# Shaping a nanobody against a bacterial pre-16S rRNA nuclease

The surface covered by this nanobody combined a stretch of β-strand, offering backbone hydrogen bonds, with neighboring helices and loops bearing hydrophobic side chains and arginines. It belongs to a putative pre-16S rRNA nuclease from bacteria. All structures and binding effects here are model predictions, and experiments might tell a different story.

Target sequence: MGDLGRVMALDVGDARIGVAFSDPLRVIASPHGVVKAAPRAVALAELKRMAAEREAVLVVAGLPLESSGDEGPQAAKVRAFMEEFSREIPLPVVLQDERLTTVSAERVLISANMRRENRRGVVDKVAAAHILQAWLDRAASRRAAAE

Starting nanobody: EVQLVESGGGLVQAGDSLRLSCTASGRTFSIILAAWFRQAPGKEREFVSVIIWSANFPDYADSVRGRFSISADSAKNTVYLQMNSLKPEDTAVYYCAVDTSNIIPNWDQPSHYDHWGQGTQVTVSS

Numbering runs sequentially along each chain, without an antibody scheme. At the start, the binder's CDR3 loop lay along the strand: Asn102 and Ile104 made backbone hydrogen bonds with target Val93, while Ile103 nestled against target Met82, Glu83, Ser86, Val93 and Leu95. CDR2 covered target Leu58 and the helix carrying Trp135 and Arg142.

## 1. F57T and W107M

Together, F57T and W107M were predicted to destabilize the complex severely. In CDR2, Phe57 had rested on target Trp135 and Ala139, while Trp107 in CDR3 had no steady partner. The variant could not be placed reliably. Threonine probably covers that nonpolar patch poorly, though either mutation could have contributed.

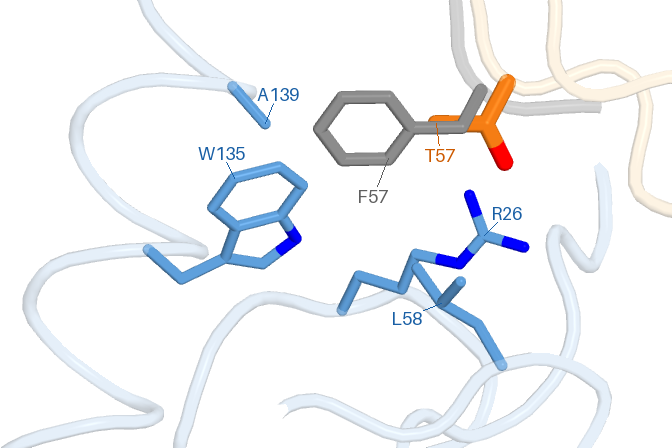
F57T overlaid on the earlier pose, with the old side chain gray, the new one orange, and target Arg26, Leu58, Trp135 and Ala139 blue. Here and below, any dashes link polar atoms that lie close in one sampled model; some don't hold up in repeat predictions, and the text doesn't count them.

## 2. A55K, F57H and D59N

A55K, F57H and D59N were strongly disfavored by the calculation, which found no dependable binding mode. Ala55 had touched target Leu58 and hydrogen-bonded through its backbone to target Arg26, an awkward neighborhood for a long, positive lysine. Histidine made position 57 more polar, and asparagine removed the charge behind Asp59's salt bridge with target Arg142.

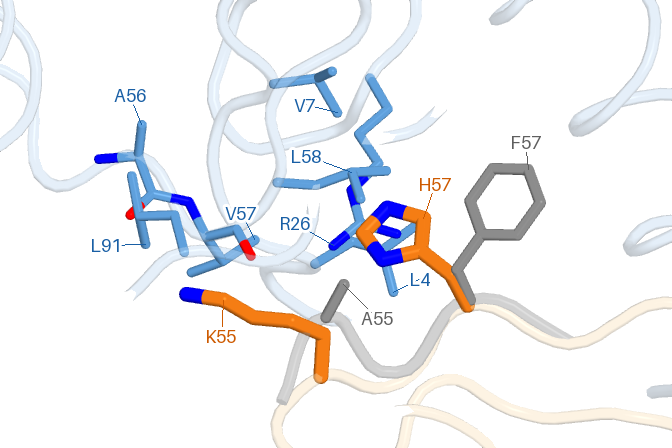
F57H and A55K on the earlier pose, near target Arg26, Val57 and Leu58.

## 3. N56W and I104Y

N56W with I104Y gave a much poorer predicted binder. Asn56 had only grazed target Arg26, but Ile104 had lain across target Pro92, Val93 and Val94. Two bulky rings may have been hard to accommodate, although the variant's position was too uncertain to tell.

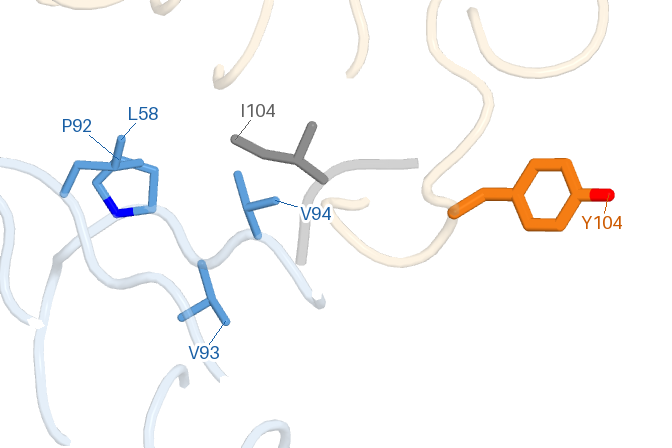
I104Y on the earlier pose, beside target Pro92, Val93 and Val94.

## 4. N56K, P58Q and D59N

The CDR2 mutations N56K, P58Q and D59N were predicted to be highly deleterious. Asn56 and Pro58 had merely brushed target Arg26 and Arg143, respectively, whereas Asp59 had paired with target Arg142. No trustworthy arrangement emerged. Adding a positive charge and removing a negative one plausibly suited these arginines badly.

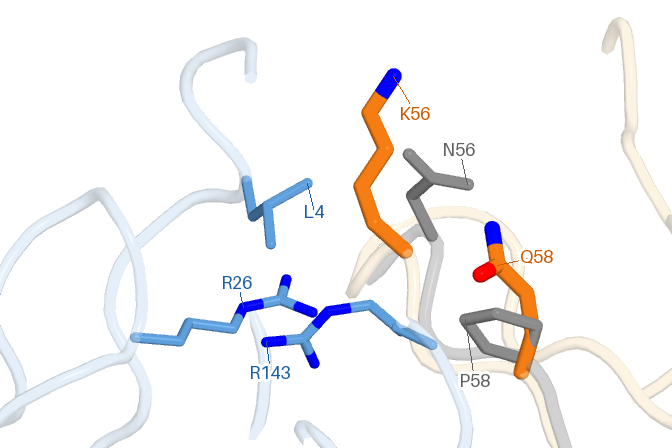
N56K and P58Q on the earlier pose, with target Leu4, Arg26 and Arg143.

## 5. W53E and N102R

W53E and N102R were predicted to stabilize the complex, and this variant became the working design. Like the asparagine, Arg102 hydrogen-bonded to the backbones of target Ser86 and Val93, but its longer side chain also leaned on target Pro90. Position 53 had no steady contact before or after, and binder Tyr60 lost touch with target Ala146. The added packing may have helped, though Glu53 could have mattered too.

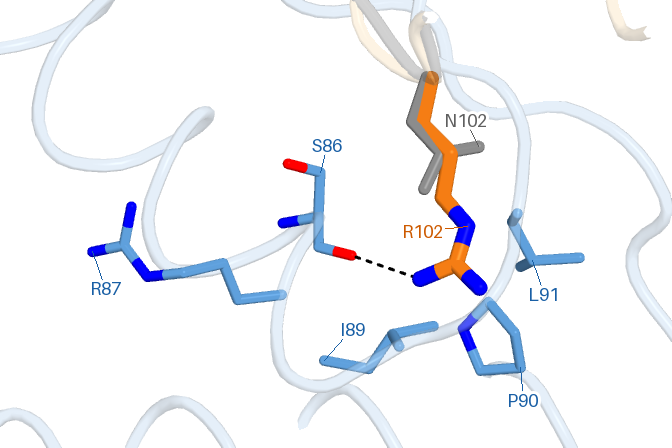
N102R beside target Ser86, Ile89 and Pro90.

## 6. I52V and D59S

Combining I52V and D59S was heavily disfavored by the calculation. Valine shortened a side chain that had sat against target Leu58 and Pro92, and serine could not replace the salt bridge to target Arg142. Either loss might explain why the nanobody found no well-defined position.

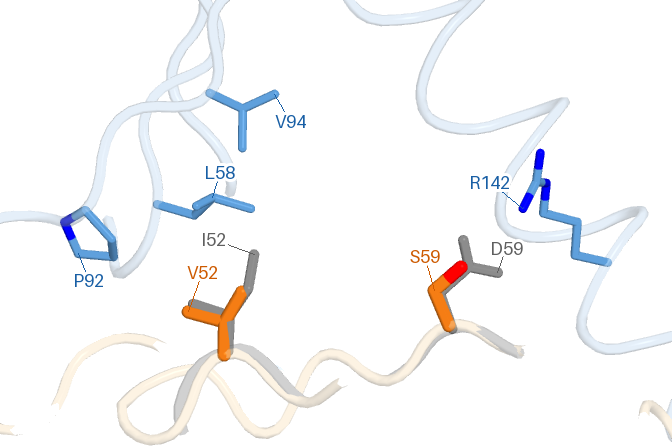
I52V and D59S on the earlier pose, near target Leu58, Pro92 and Arg142.

## 7. A55T, F57W and D59L

A55T, F57W and D59L brought a large predicted destabilization. The new contacts could not be established, but the mutations enlarged the side chains facing target Leu58 and Trp135, and offered target Arg142 a hydrocarbon in place of a carboxylate.

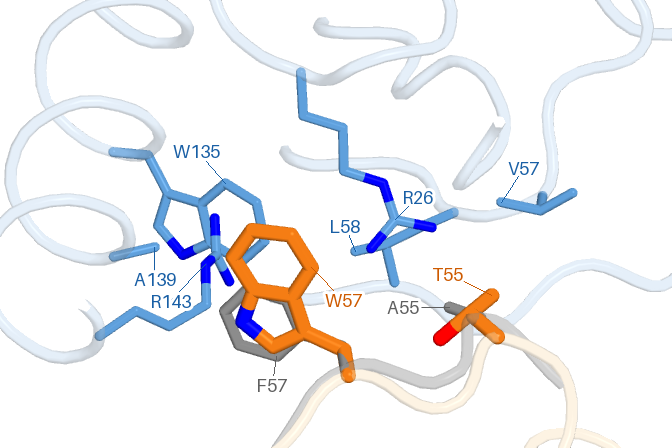
F57W and A55T on the earlier pose, among target Arg26, Leu58 and Trp135.

## 8. A55E and F57L

With A55E and F57L, the nanobody was a far poorer predicted binder, lacking a credible placement. Glutamate might seem a natural partner for target Arg26, but Ala55 had bonded to it through the backbone while touching nonpolar target Leu58. Leucine, meanwhile, gave up the flat ring that had met target Trp135.

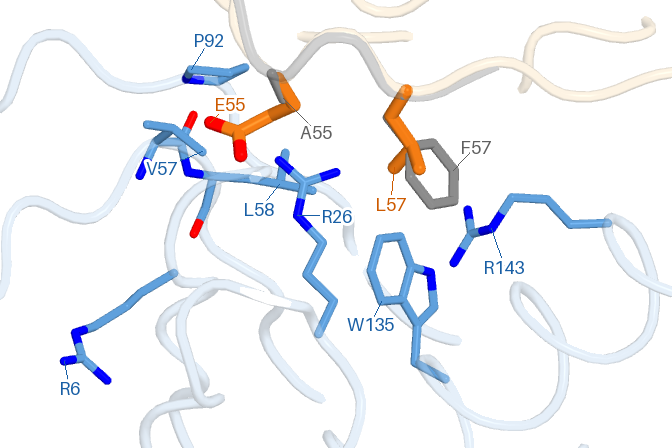
A55E and F57L on the earlier pose, facing target Arg26, Leu58 and Trp135.

## 9. A55I and F57W

A55I and F57W were predicted to be strongly deleterious. Ile55 touched target Val57 and Leu58 but lost the backbone hydrogen bond to target Arg26. Trp57 kept target Ala139 while trading Trp135 for Arg26, and binder Ile52 and Ile104 both came off target Pro92. The extra bulk seems to have disturbed the fit of both loops.

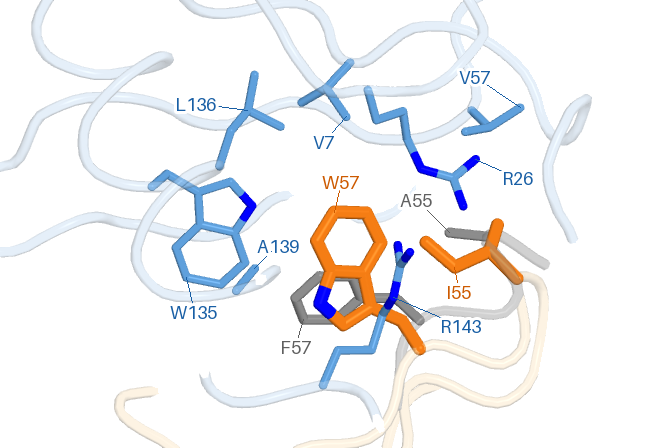
F57W and A55I with target Arg26, Val57, Trp135 and Ala139.

## 10. S54F and F57I

S54F with F57I was sharply disfavored by the calculation, which left the binding geometry unresolved. Ser54 had only skimmed target Val57 and Pro92, where a phenyl ring may not fit. Branched isoleucine may also have been a poor substitute for Phe57 against target Trp135.

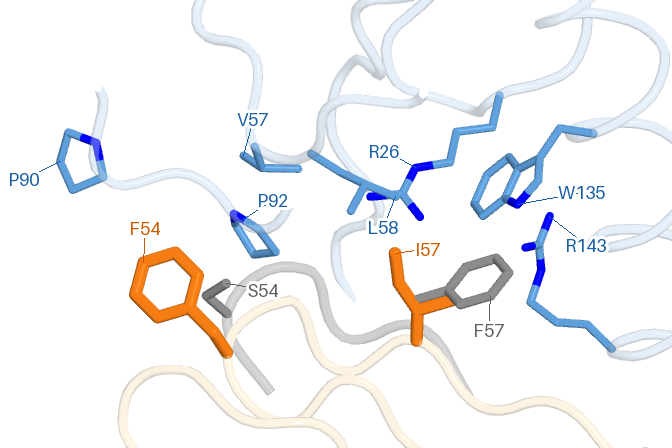
F57I and S54F near target Val57, Pro92 and Trp135.

## 11. D99S and P105D

In CDR3, D99S and P105D were predicted to be beneficial, and both joined the working design. Pro105 had made no lasting contact, whereas Asp105 formed a salt bridge with target Arg79 and touched target Leu95. Binder Ile104 gained a backbone hydrogen bond with Leu95 while losing its packing against target Pro92 and Val93. Position 99 remained without a partner, so the charge pair and extended strand pairing are the likelier explanation.

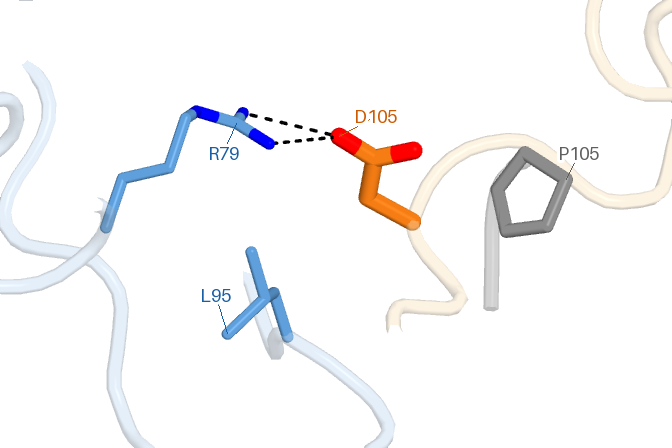
P105D beside target Arg79 and Leu95.

## 12. I32L, S54N and D105G

I32L, S54N and D105G were predicted to destabilize the complex greatly. Glycine surrendered the contacts with target Arg79 and Leu95, and may have loosened the loop. Positions 32, in CDR1, and 54 lost their faint touch on target Pro92. Binder Asn56 gained a backbone hydrogen bond to target Arg26, but Arg65 and Arg102 stopped packing against target Ala146 and Ser86, respectively.

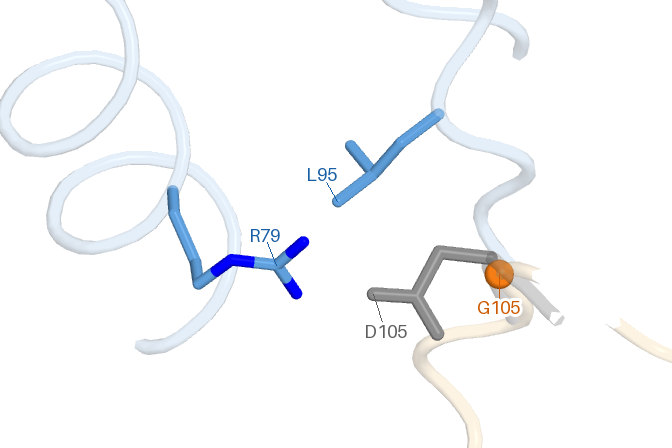
D105G with target Arg79 and Leu95.

## 13. I104H and D105Y

The predicted effect of I104H and D105Y was roughly neutral, leaving the working design unchanged. His104 kept the backbone bonds to target Val93 and Leu95 but left Val94, which binder Trp107 picked up. Tyr105 lost the salt bridge and lay against target Leu63 and Leu95. In CDR2, Asn56 gained a backbone bond to target Arg26, and Phe57 left target Ala139. New packing may have offset the missing charge pair.

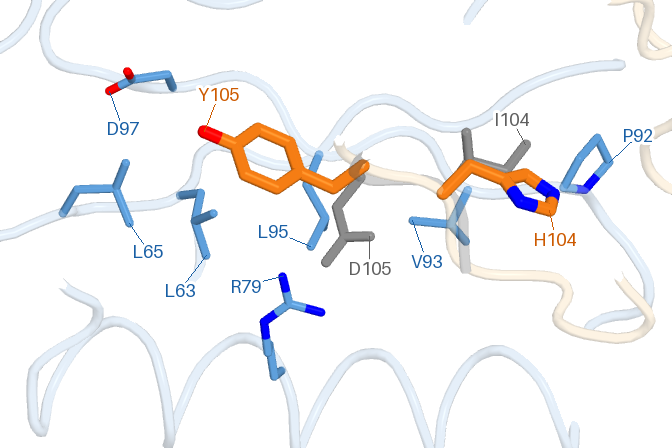
I104H and D105Y among target Leu63, Arg79, Val93 and Leu95.

## 14. I32V and N106S

I32V and N106S made a better predicted binder and were carried forward. Val32, like the isoleucine, only just reached target Pro92, and position 106 in CDR3 had no steady contact in either form. The contacts do not explain this gain.

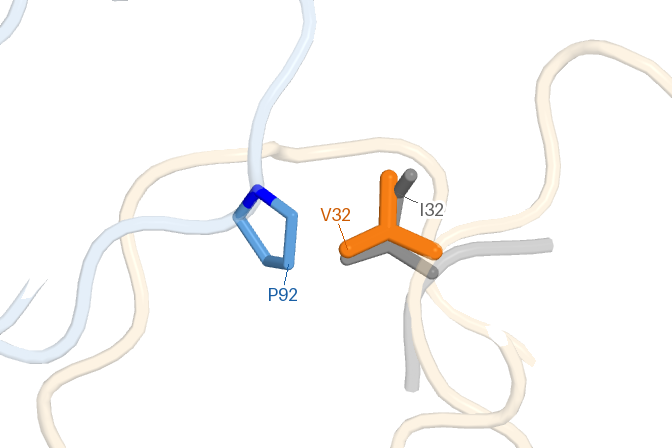
I32V near target Pro92.

## 15. Q109S and P110L

Q109S and P110L were predicted to be about neutral and were not kept. Neither CDR3 position steadily engaged the target before or after, although binder Ile52 regained contact with target Leu58.

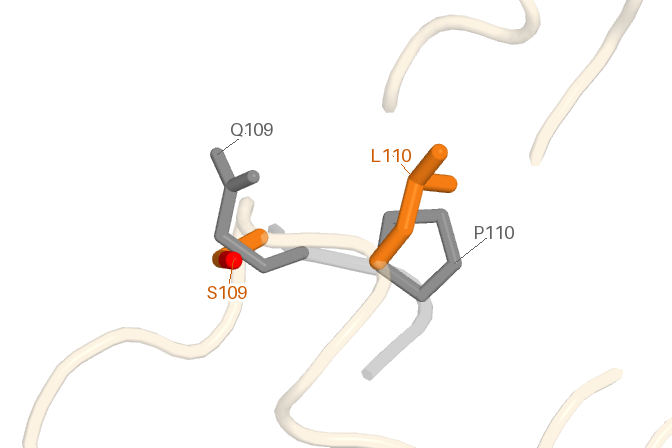
Q109S and P110L, with no target residue close enough to draw.

## 16. I52T, S54N and D59S

I52T, S54N and D59S produced a much poorer predicted binder. Threonine brought a hydroxyl to the position that had covered target Pro92, asparagine enlarged the marginally contacting Ser54, and serine removed the charge paired with target Arg142. With no reliable structure, the cause remained open.

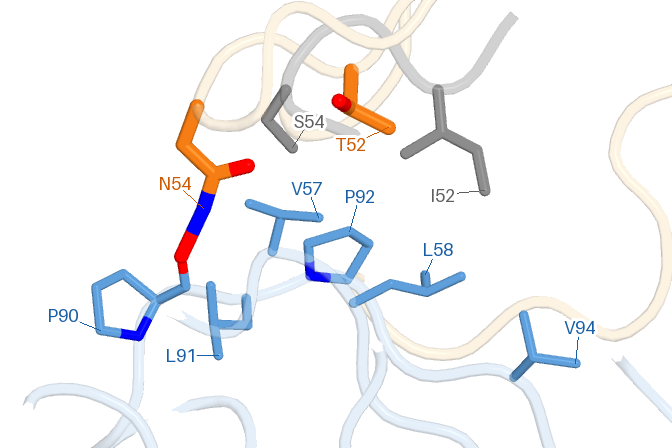
I52T and S54N near target Val57, Leu58 and Pro92.

## 17. P58T, P110L and H112Q

P58T, P110L and H112Q were favored by the calculation, and all entered the working design. None of these positions held a steady target contact, old or new. Elsewhere, binder Asn56 settled against target Leu4, hydrogen-bonded to its backbone and gained a backbone bond to target Arg26. Phe57 lost target Ala139, and Asp105 lost target Leu95. Removing Pro58 may have let CDR2 adjust, but this step did not isolate it.

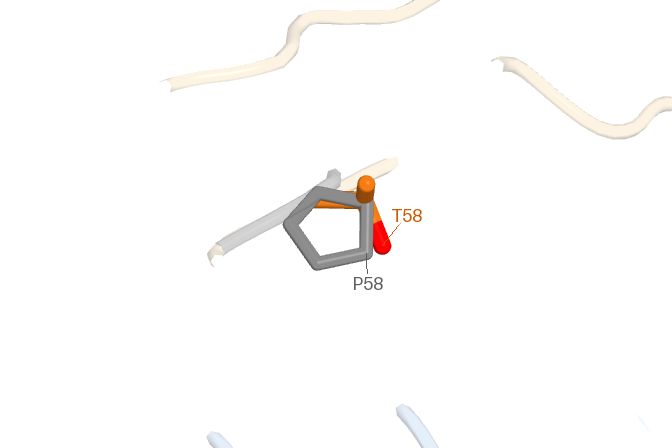
P58T, with no target residue near enough to show.

## 18. S54R and A55M

The pair S54R and A55M was predicted to be severely deleterious, so the working design stayed as it was. Ser54 had lightly brushed target Val57 and Pro92, while Ala55 had sat against target Val57 and Leu58, its backbone hydrogen-bonded to target Arg26. The variant settled into no convincing position. Two long side chains may have crowded this turn of CDR2, and the added positive charge may have been unwelcome near target Arg26.

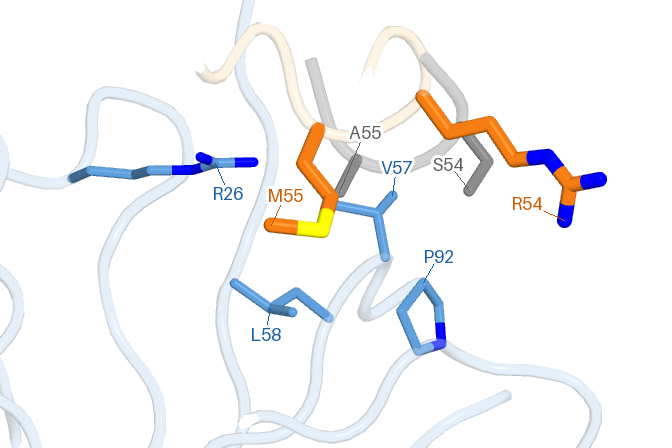
A55M and S54R near target Arg26, Val57, Leu58 and Pro92.

## The final design

The working design from step 17 was the best overall, and a far better predicted binder than the start. It carried I32V, W53E, P58T, D99S, N102R, P105D, N106S, P110L and H112Q.

Final nanobody: EVQLVESGGGLVQAGDSLRLSCTASGRTFSIVLAAWFRQAPGKEREFVSVIIESANFTDYADSVRGRFSISADSAKNTVYLQMNSLKPEDTAVYYCAVSTSRIIDSWDQLSQYDHWGQGTQVTVSS

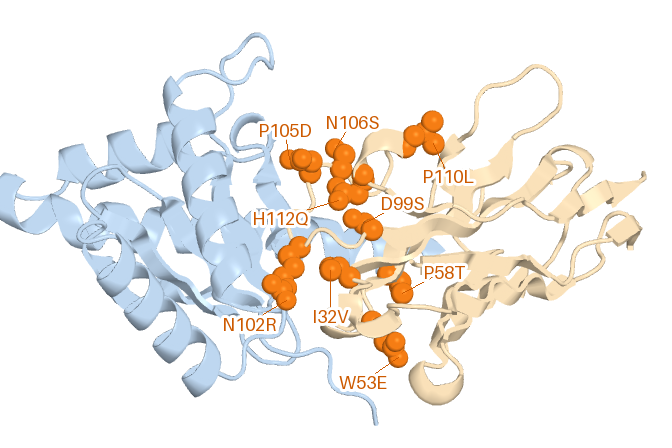
The final complex, with the target pale blue, the binder pale orange and side chains that differ from the start as orange spheres.

## What this target wants

The predictions favor a CDR3 whose backbone pairs with target Val93 and Leu95, with hydrophobic Ile103, never varied here, bridging strand and helix. Arginine suits binder position 102, where it reaches target Pro90. Position 105 appears to need a side chain that engages the target: aspartate for Arg79, or perhaps tyrosine for the nearby leucines.

In CDR2, they favor hydrophobic Ile52 on target Pro92, small Ala55 beside target Leu58, hydrogen-bonding Asn56 near target Asp3 and Leu4, Phe57 on target Trp135, and acidic Asp59 opposite target Arg142. Every variant that enlarged Ser54 or Ala55, replaced Phe57 or neutralized Asp59 was strongly disfavored. Those mutations always came with others, so individual blame is uncertain, but they are the changes the predictions most consistently advise against.